Interviewer: How does a small helical binder grip a surface where greasy side chains lie among charged and polar ones?

Designer: It has to cover the hydrophobic groups while giving the polar ones partners. Here that surface spans strands, loops and a helix of a small GTP-binding protein from Stanieria. Every structure and effect on binding we discuss is computed, and none is measured.

Interviewer: The target is: MPEIAKKICLVGDFSVGKTSLIRRFVEDKFSDDYLSTVGVKISRKSISLSSEQKYQQLNLIIWDVEGHTKFKSITTNYLTGASGSIIVGDVTRKETLDRIKTHLELFLQINPQGIAIIALNKSDLIASEKLQKLASLYNFDNYPQVVKTYITSAKTGVYVNQIFEVLSIRILNPN

The starting binder, 65 residues long, is: MTEAEKKIIGQGLARLQNEFPYEPELEWLFFLTIDSPDYEKEISKTDNKTAKRIFRETIEELKKQ

In silico complex, binder last:
């Protein structure tokens, strides 16, 4: 039974909802394993793949990487070897959205072959017309490594499964 | 967890990644091992001799703290 393991990272400023996105995805599905140590939270999630895929199962190792650590070389190692990233910003805090580019570029610098999804999180807290303006302003189409930008809410669950599942399929089927 | 312990763990992870840069299951096992009171049981889950040595050396350094 062919299995494959892939590492992904969630990155973004403090309190943008990275942990809540992971918990919403993991706890609402098959929950395998979880570790919380050394200033990082790691989840291991098995995803069954369709019979048309080369592999039958993807073991997704999900790293919740804090925005800063007291030991900077550990931060680089936490990102190292990731096939993909979810770059998270908080739609209620402009500075976290402004820093999405910085987080994206650091991830791609460490993992030049990596791909990314942008998550504009906490969408339940602002009006839909403002969300559309933010999506236009924080557009990353000029980065071919960015698969898609989603407007997400860990509270309501909107697009939470999609940010993980779409990223995973694109990791397994690179162009 | 002390700053010294974090440094030791970070160095162990860096060594592991230098040897095996695309082995996320080994990285998972490394942290599972660090977190386990019965670390030899967790170490035995791999046949990778270099990874086992890295895990054990990291644990021995942590014990000196």

Each candidate mutates the template, meaning the best binder so far. What about K6→L, in the first helix, where the lysine touches target V38?

Designer: That gives a predicted gain and becomes the template. L6 meets target F71, while binder I9 picks up target I74. Leucine probably suits these hydrophobic neighbours better than a charged side chain does.

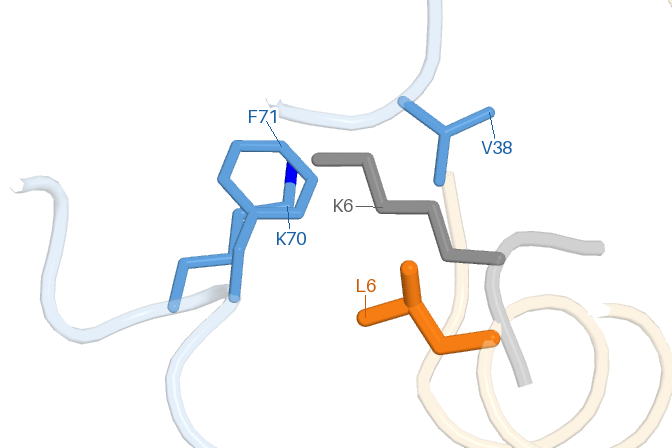
K6→L near target V38, K70 and F71, with the old side chain gray, the new one orange and target residues blue. Here and below, any dashes link polar atoms that lie close in one sampled model; only those that persist from model to model count as bonds in the text.

Interviewer: Next come G10→M, E25→R and E27→W. G10 grazes target I74 and N77. In the second helix, E25 touches target A5, hydrogen-bonds to N59 and forms a salt bridge with R44; E27 pairs with target K7 and touches W63.

Designer: A predicted loss. M10 reaches target N77 and Y78, R25 pairs with target E3, and W27 lies against target K7 and G81. Both original salt bridges disappear, a plausible cost, though no single mutation can be blamed.

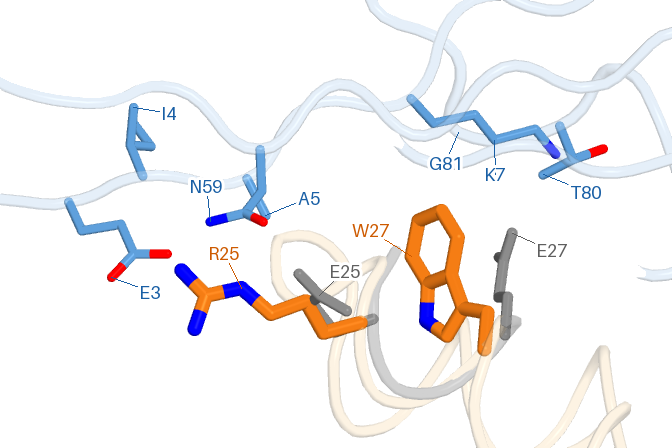
E25→R and E27→W near target E3, A5, K7 and G81.

Interviewer: And I43→P, in the third helix, with no stable target contact?

Designer: The predicted loss is large, and the binder cannot be placed reliably. Proline lacks the backbone hydrogen a helix needs, so it may disturb the fold.

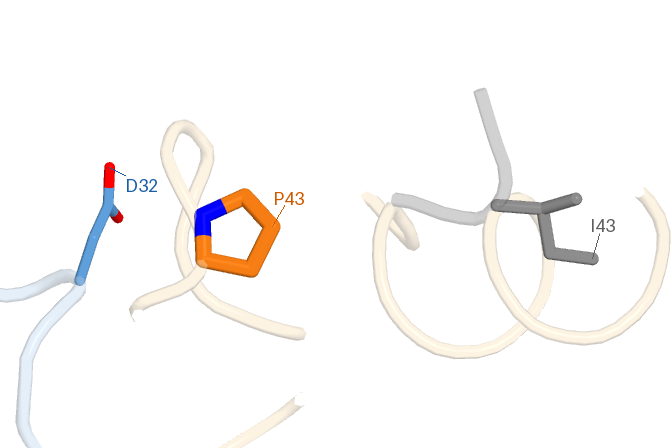
I43→P overlaid on the template's pose, near target D32.

Interviewer: F31, in the second helix, rests against target T37, I42, W63 and Y78. What does F31→W do?

Designer: It brings a large predicted loss and leaves the binding arrangement uncertain. The double ring may be too bulky for this hydrophobic hollow.

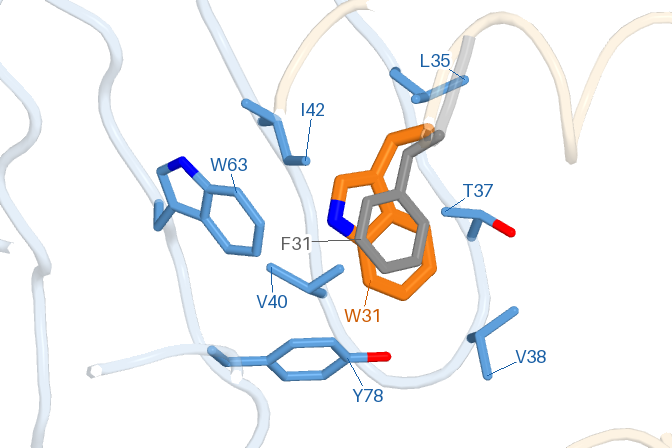
F31→W overlaid on the template's pose, among target T37, I42, W63 and Y78.

Interviewer: How about Y39→K? That third-helix tyrosine has no lasting contact with the target.

Designer: Again a large predicted loss, without a dependable model of the complex. Interface contacts don't explain it; perhaps the ring supports the binder's own fold.

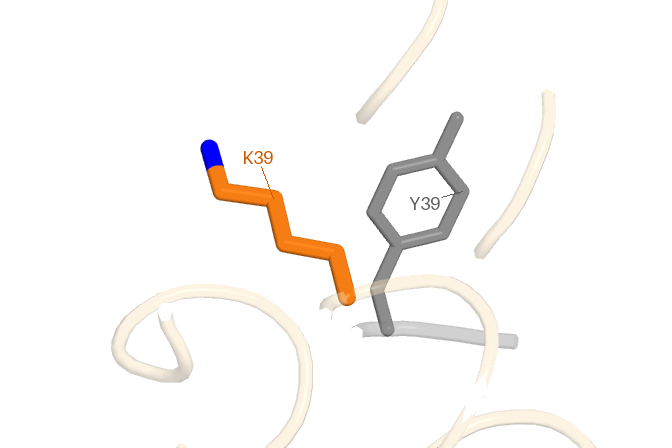
Y39→K overlaid on the template's pose, with no target residue close enough to draw.

Interviewer: Back to the phenylalanine among target T37, I42, W63 and Y78: F31→M?

Designer: This is a predicted gain, and the template takes it on. M31 keeps target I42, W63 and Y78 and trades T37 for L35. The backbone of binder G10 also gains a hydrogen bond to target N77, though a few contacts elsewhere go. A flexible hydrophobic chain seems to fit the hollow better than either ring.

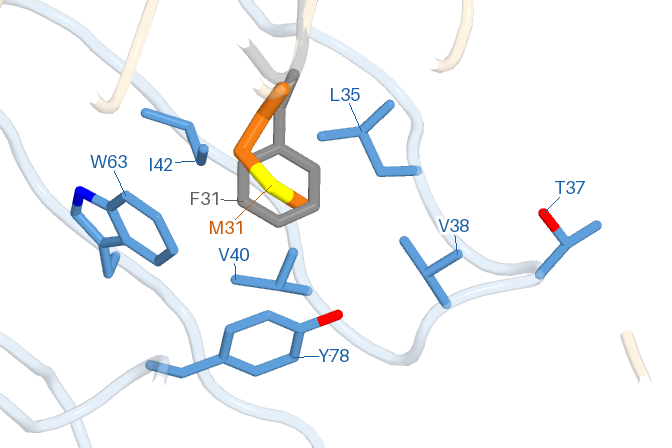
F31→M among target L35, T37, I42, W63 and Y78.

Interviewer: Now Q17→E, E25→K and L32→M. Q17 hydrogen-bonds to the backbone of target N77 and touches T80, E25 holds target R44 and N59, and L32 touches target D33.

Designer: Together they cause a large predicted loss, with no trustworthy placement. Glutamate lacks glutamine's hydrogen-bond donor, and lysine would put a positive charge by target R44. Either could matter.

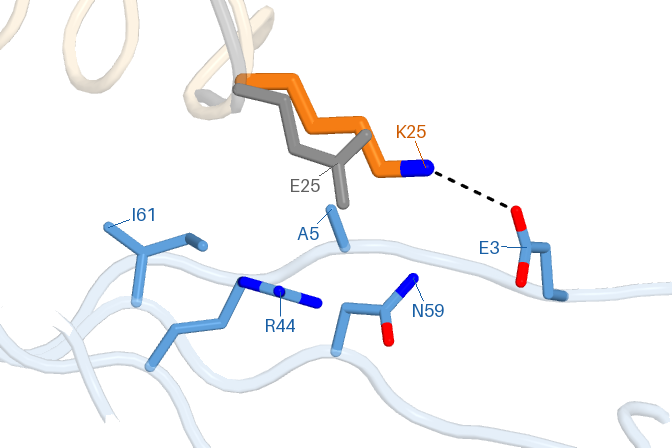
E25→K near target A5, R44, N59 and I61.

Interviewer: What of L13→G, E25→N and E27→M? L13 lies against target W63, N77 and Y78, and the glutamates pair with target R44 and K7.

Designer: The predicted loss is large, and the binder sits differently. G13 makes no stable contact, N25 hydrogen-bonds to the backbone of target A5, and M27 meets target I42 and W63. Removing a hydrophobic anchor and two salt bridges at once probably undermines the original arrangement.

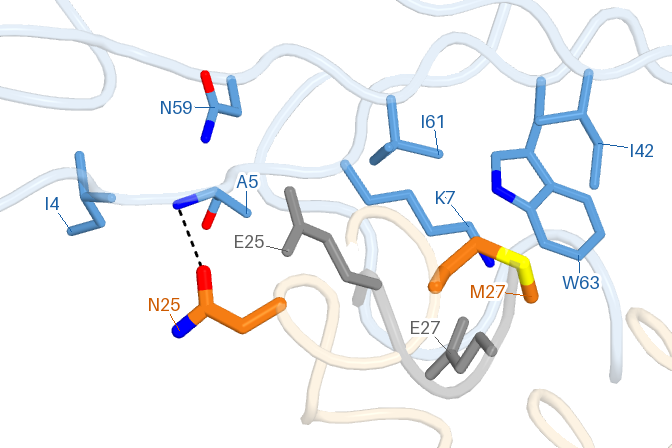
E25→N and E27→M near target A5, K7, I42 and W63.

Interviewer: Take G10→K, where the glycine's backbone hydrogen-bonds to target N77.

Designer: On this template, a large predicted loss. The complex is too uncertain to read contacts from, so the cause is unclear.

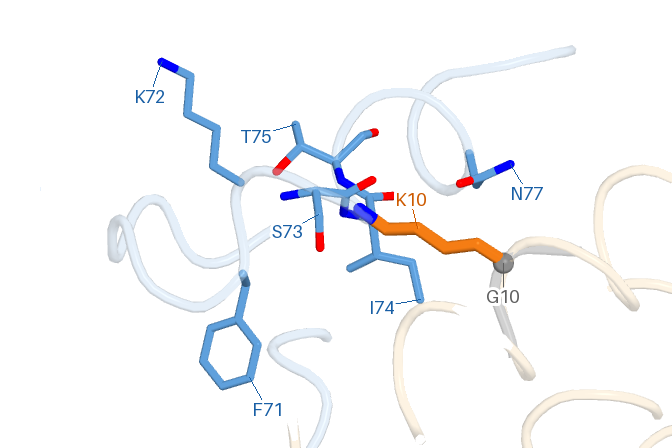
G10→K overlaid on the template's pose, near target S73, I74 and N77.

Interviewer: W28, in the second helix, covers target I42, R44 and I61. How does W28→Y fare?

Designer: Predicted binding is essentially unchanged, so the template stays. Y28 keeps target I42 and R44, while binder P24 picks up target I61. A smaller aromatic ring apparently suffices.

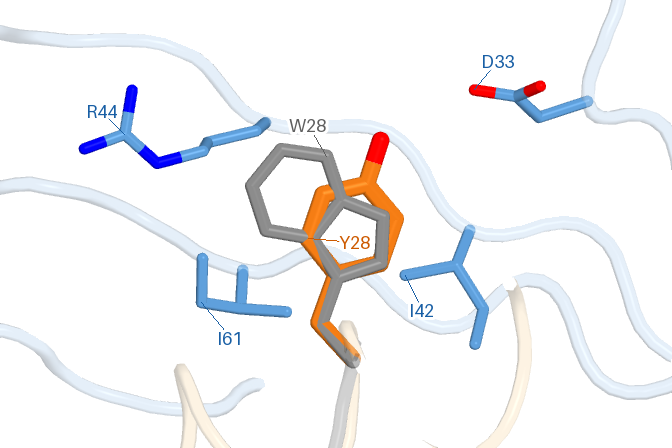
W28→Y beside target D33, I42, R44 and I61.

Interviewer: Consider M1→F, L13→N and E25→Y. M1 touches target V38, L13 meets target W63, N77 and Y78, and E25 holds target R44 and N59.

Designer: A large loss is predicted, with no credible docking arrangement. A polar residue against aromatic rings and a missing salt bridge are both suspects, but their effects can't be separated.

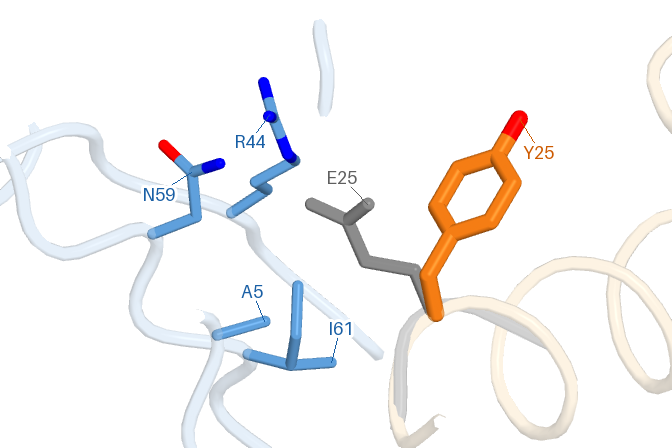
E25→Y overlaid on the template's pose, near target A5, R44, N59 and I61.

Interviewer: And E25→R alone, replacing the glutamate that binds target R44 and N59 and touches A5 and I61?

Designer: That is enough for a large predicted loss. R25 keeps target A5 and pairs with E3, but gives up R44, N59 and I61. The new salt bridge seems a poor substitute, which suggests that this spot prefers an acid.

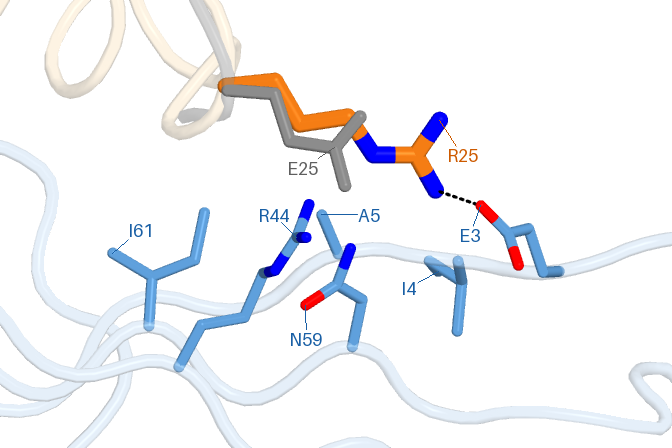
E25→R near target E3, A5, R44 and N59.

Interviewer: What about G10→K, P24→A and W28→Y together? G10 bonds to target N77, P24 starts the second helix against target A5, K6 and K7, and W28 covers target I42, R44 and I61.

Designer: The combination yields a predicted gain, and all three enter the template. K10 hydrogen-bonds to the backbone of target S73 and lies along I74 and N77. A24 keeps proline's contacts and adds target I61. Y28 keeps tryptophan's and adds a hydrogen bond to the backbone of target D33.

Those bonds may help, yet alone G10→K gave a large predicted loss and W28→Y was neutral. P24→A has no separate test, so the credit belongs to the set.

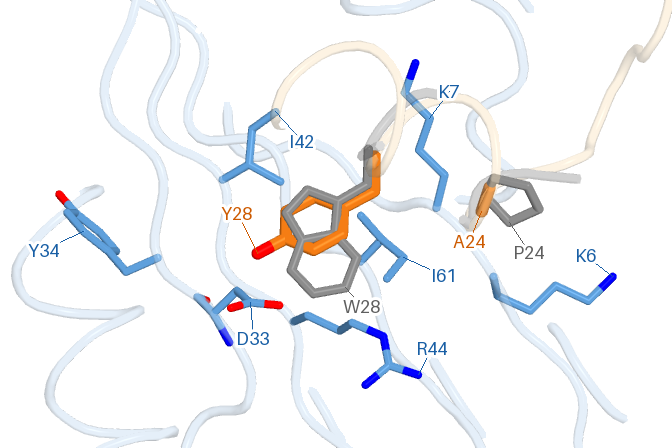
W28→Y and P24→A near target K6, K7, D33, I42, R44 and I61.

Interviewer: Y39 still has no stable target contact. What does Y39→K do on this template?

Designer: It repeats the large predicted loss, and the placement is again unreliable. That fits a structural role for the tyrosine, without proving one.

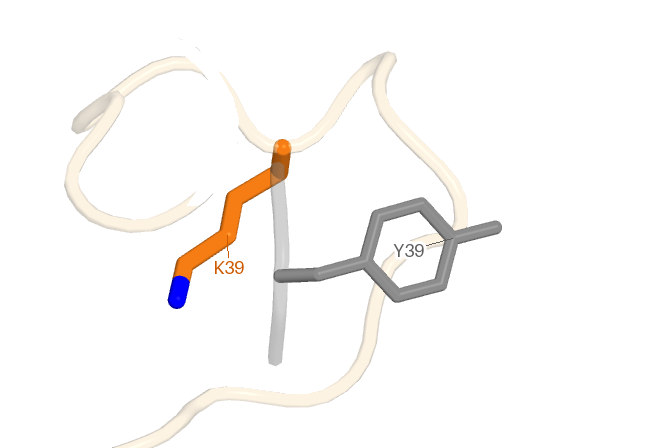
Y39→K overlaid on the template's pose, with no target residue near enough to show.

Interviewer: A14, in the first helix, just brushes target N77. What about A14→S?

Designer: The prediction hardly moves, and alanine stays. S14 and binder K10 both hydrogen-bond to target N77, but binder Y28 stops packing against target D33, and binder L32 leaves target L35. These changes may cancel out.

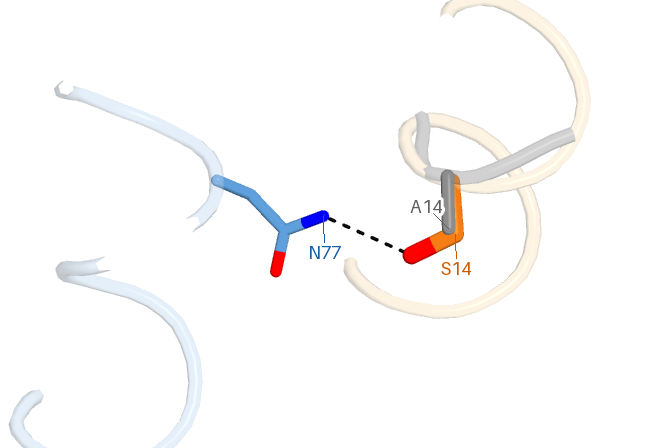
A14→S beside target N77.

Interviewer: And D38→A, in a binder loop with no persistent target contact?

Designer: The predicted loss is large, and no convincing complex emerges. The contacts offer no explanation. Aspartate often stabilizes the start of a helix, and might do so for the third helix here.

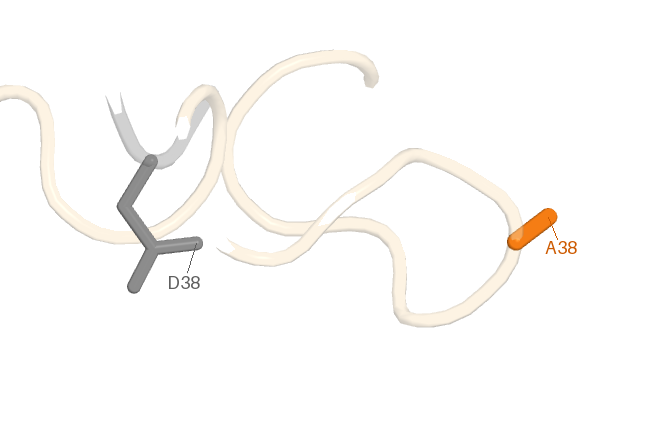
D38→A overlaid on the template's pose, with no target residue close enough to draw.

Interviewer: R53, in the fourth helix, also lacks a stable target contact. What follows from R53→Y?

Designer: A large predicted loss. Y53 makes no stable contact either, but binder Y28 lets go of target D33, and binder K10 stops packing against target S73. The effect appears indirect.

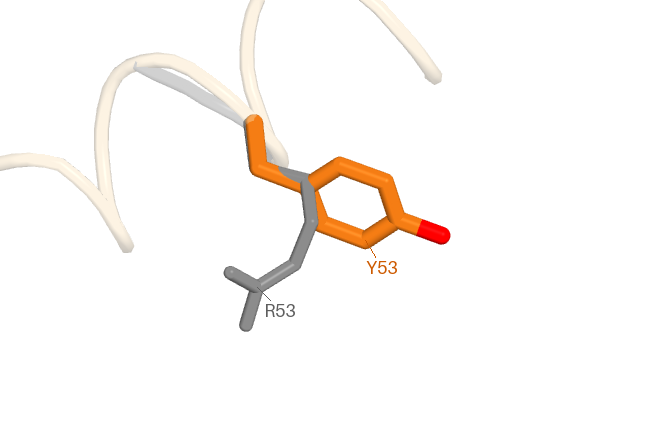
R53→Y with the old binder overlaid on the new pose and no target residue close enough to draw.

Interviewer: Then Q11→I, A14→S and D35→S. Q11 has no regular target contact, A14 skims target N77, and D35 touches target L35 and T37.

Designer: This candidate shows a large predicted loss and an unresolved binding position. Since A14→S alone was neutral, suspicion falls on the other two mutations or on the combination.

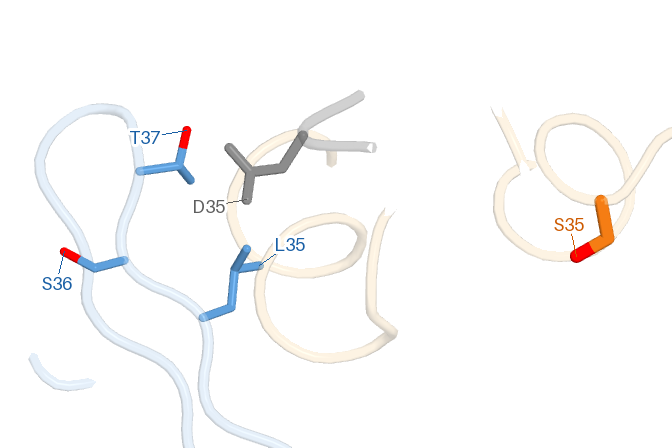
D35→S overlaid on the template's pose, near target L35, S36 and T37.

Interviewer: Which design comes out best overall?

Designer: The template carrying K6→L, G10→K, P24→A, W28→Y and F31→M, with a large predicted gain over the start and a confidently modelled interface.

Its sequence is: MTEAELKIIKQGLARLQNEFPYEAELEYLFMLTIDSPDYEKEISKTDNKTAKRIFRETIEELKKQ

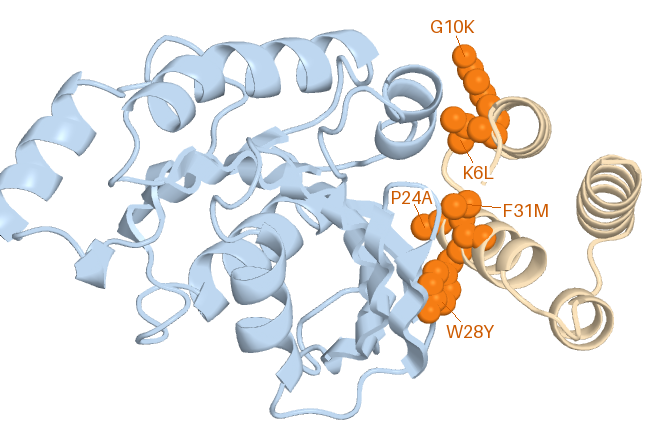
The final complex, with the target pale blue, the binder pale orange and side chains that differ from the start as orange spheres.

Interviewer: So what does this target want from a binder?

Designer: The predictions favor hydrophobic contacts from two helices, bordered by polar partners. In the first, binder L6 and I9 cover target I74, and L13 meets target N77 and Y78. In the second, flexible methionine suits position 31, against target I42, W63 and Y78, and either tryptophan or tyrosine serves at 28, over target I42 and R44.

Around them, the predictions favor an acid at 25 for target R44 and N59. The best design also keeps E27 for target K7 and Q17 for the backbone of target N77, though neither is tested alone. Lysine at 10 is favored only in company with A24 and Y28.

Avoid tryptophan at 31, a positive charge at 25 and proline at 43. Be wary, too, of replacing binder D38, Y39 or R53: they make no stable target contact, yet each substitution tried there brings a large predicted loss.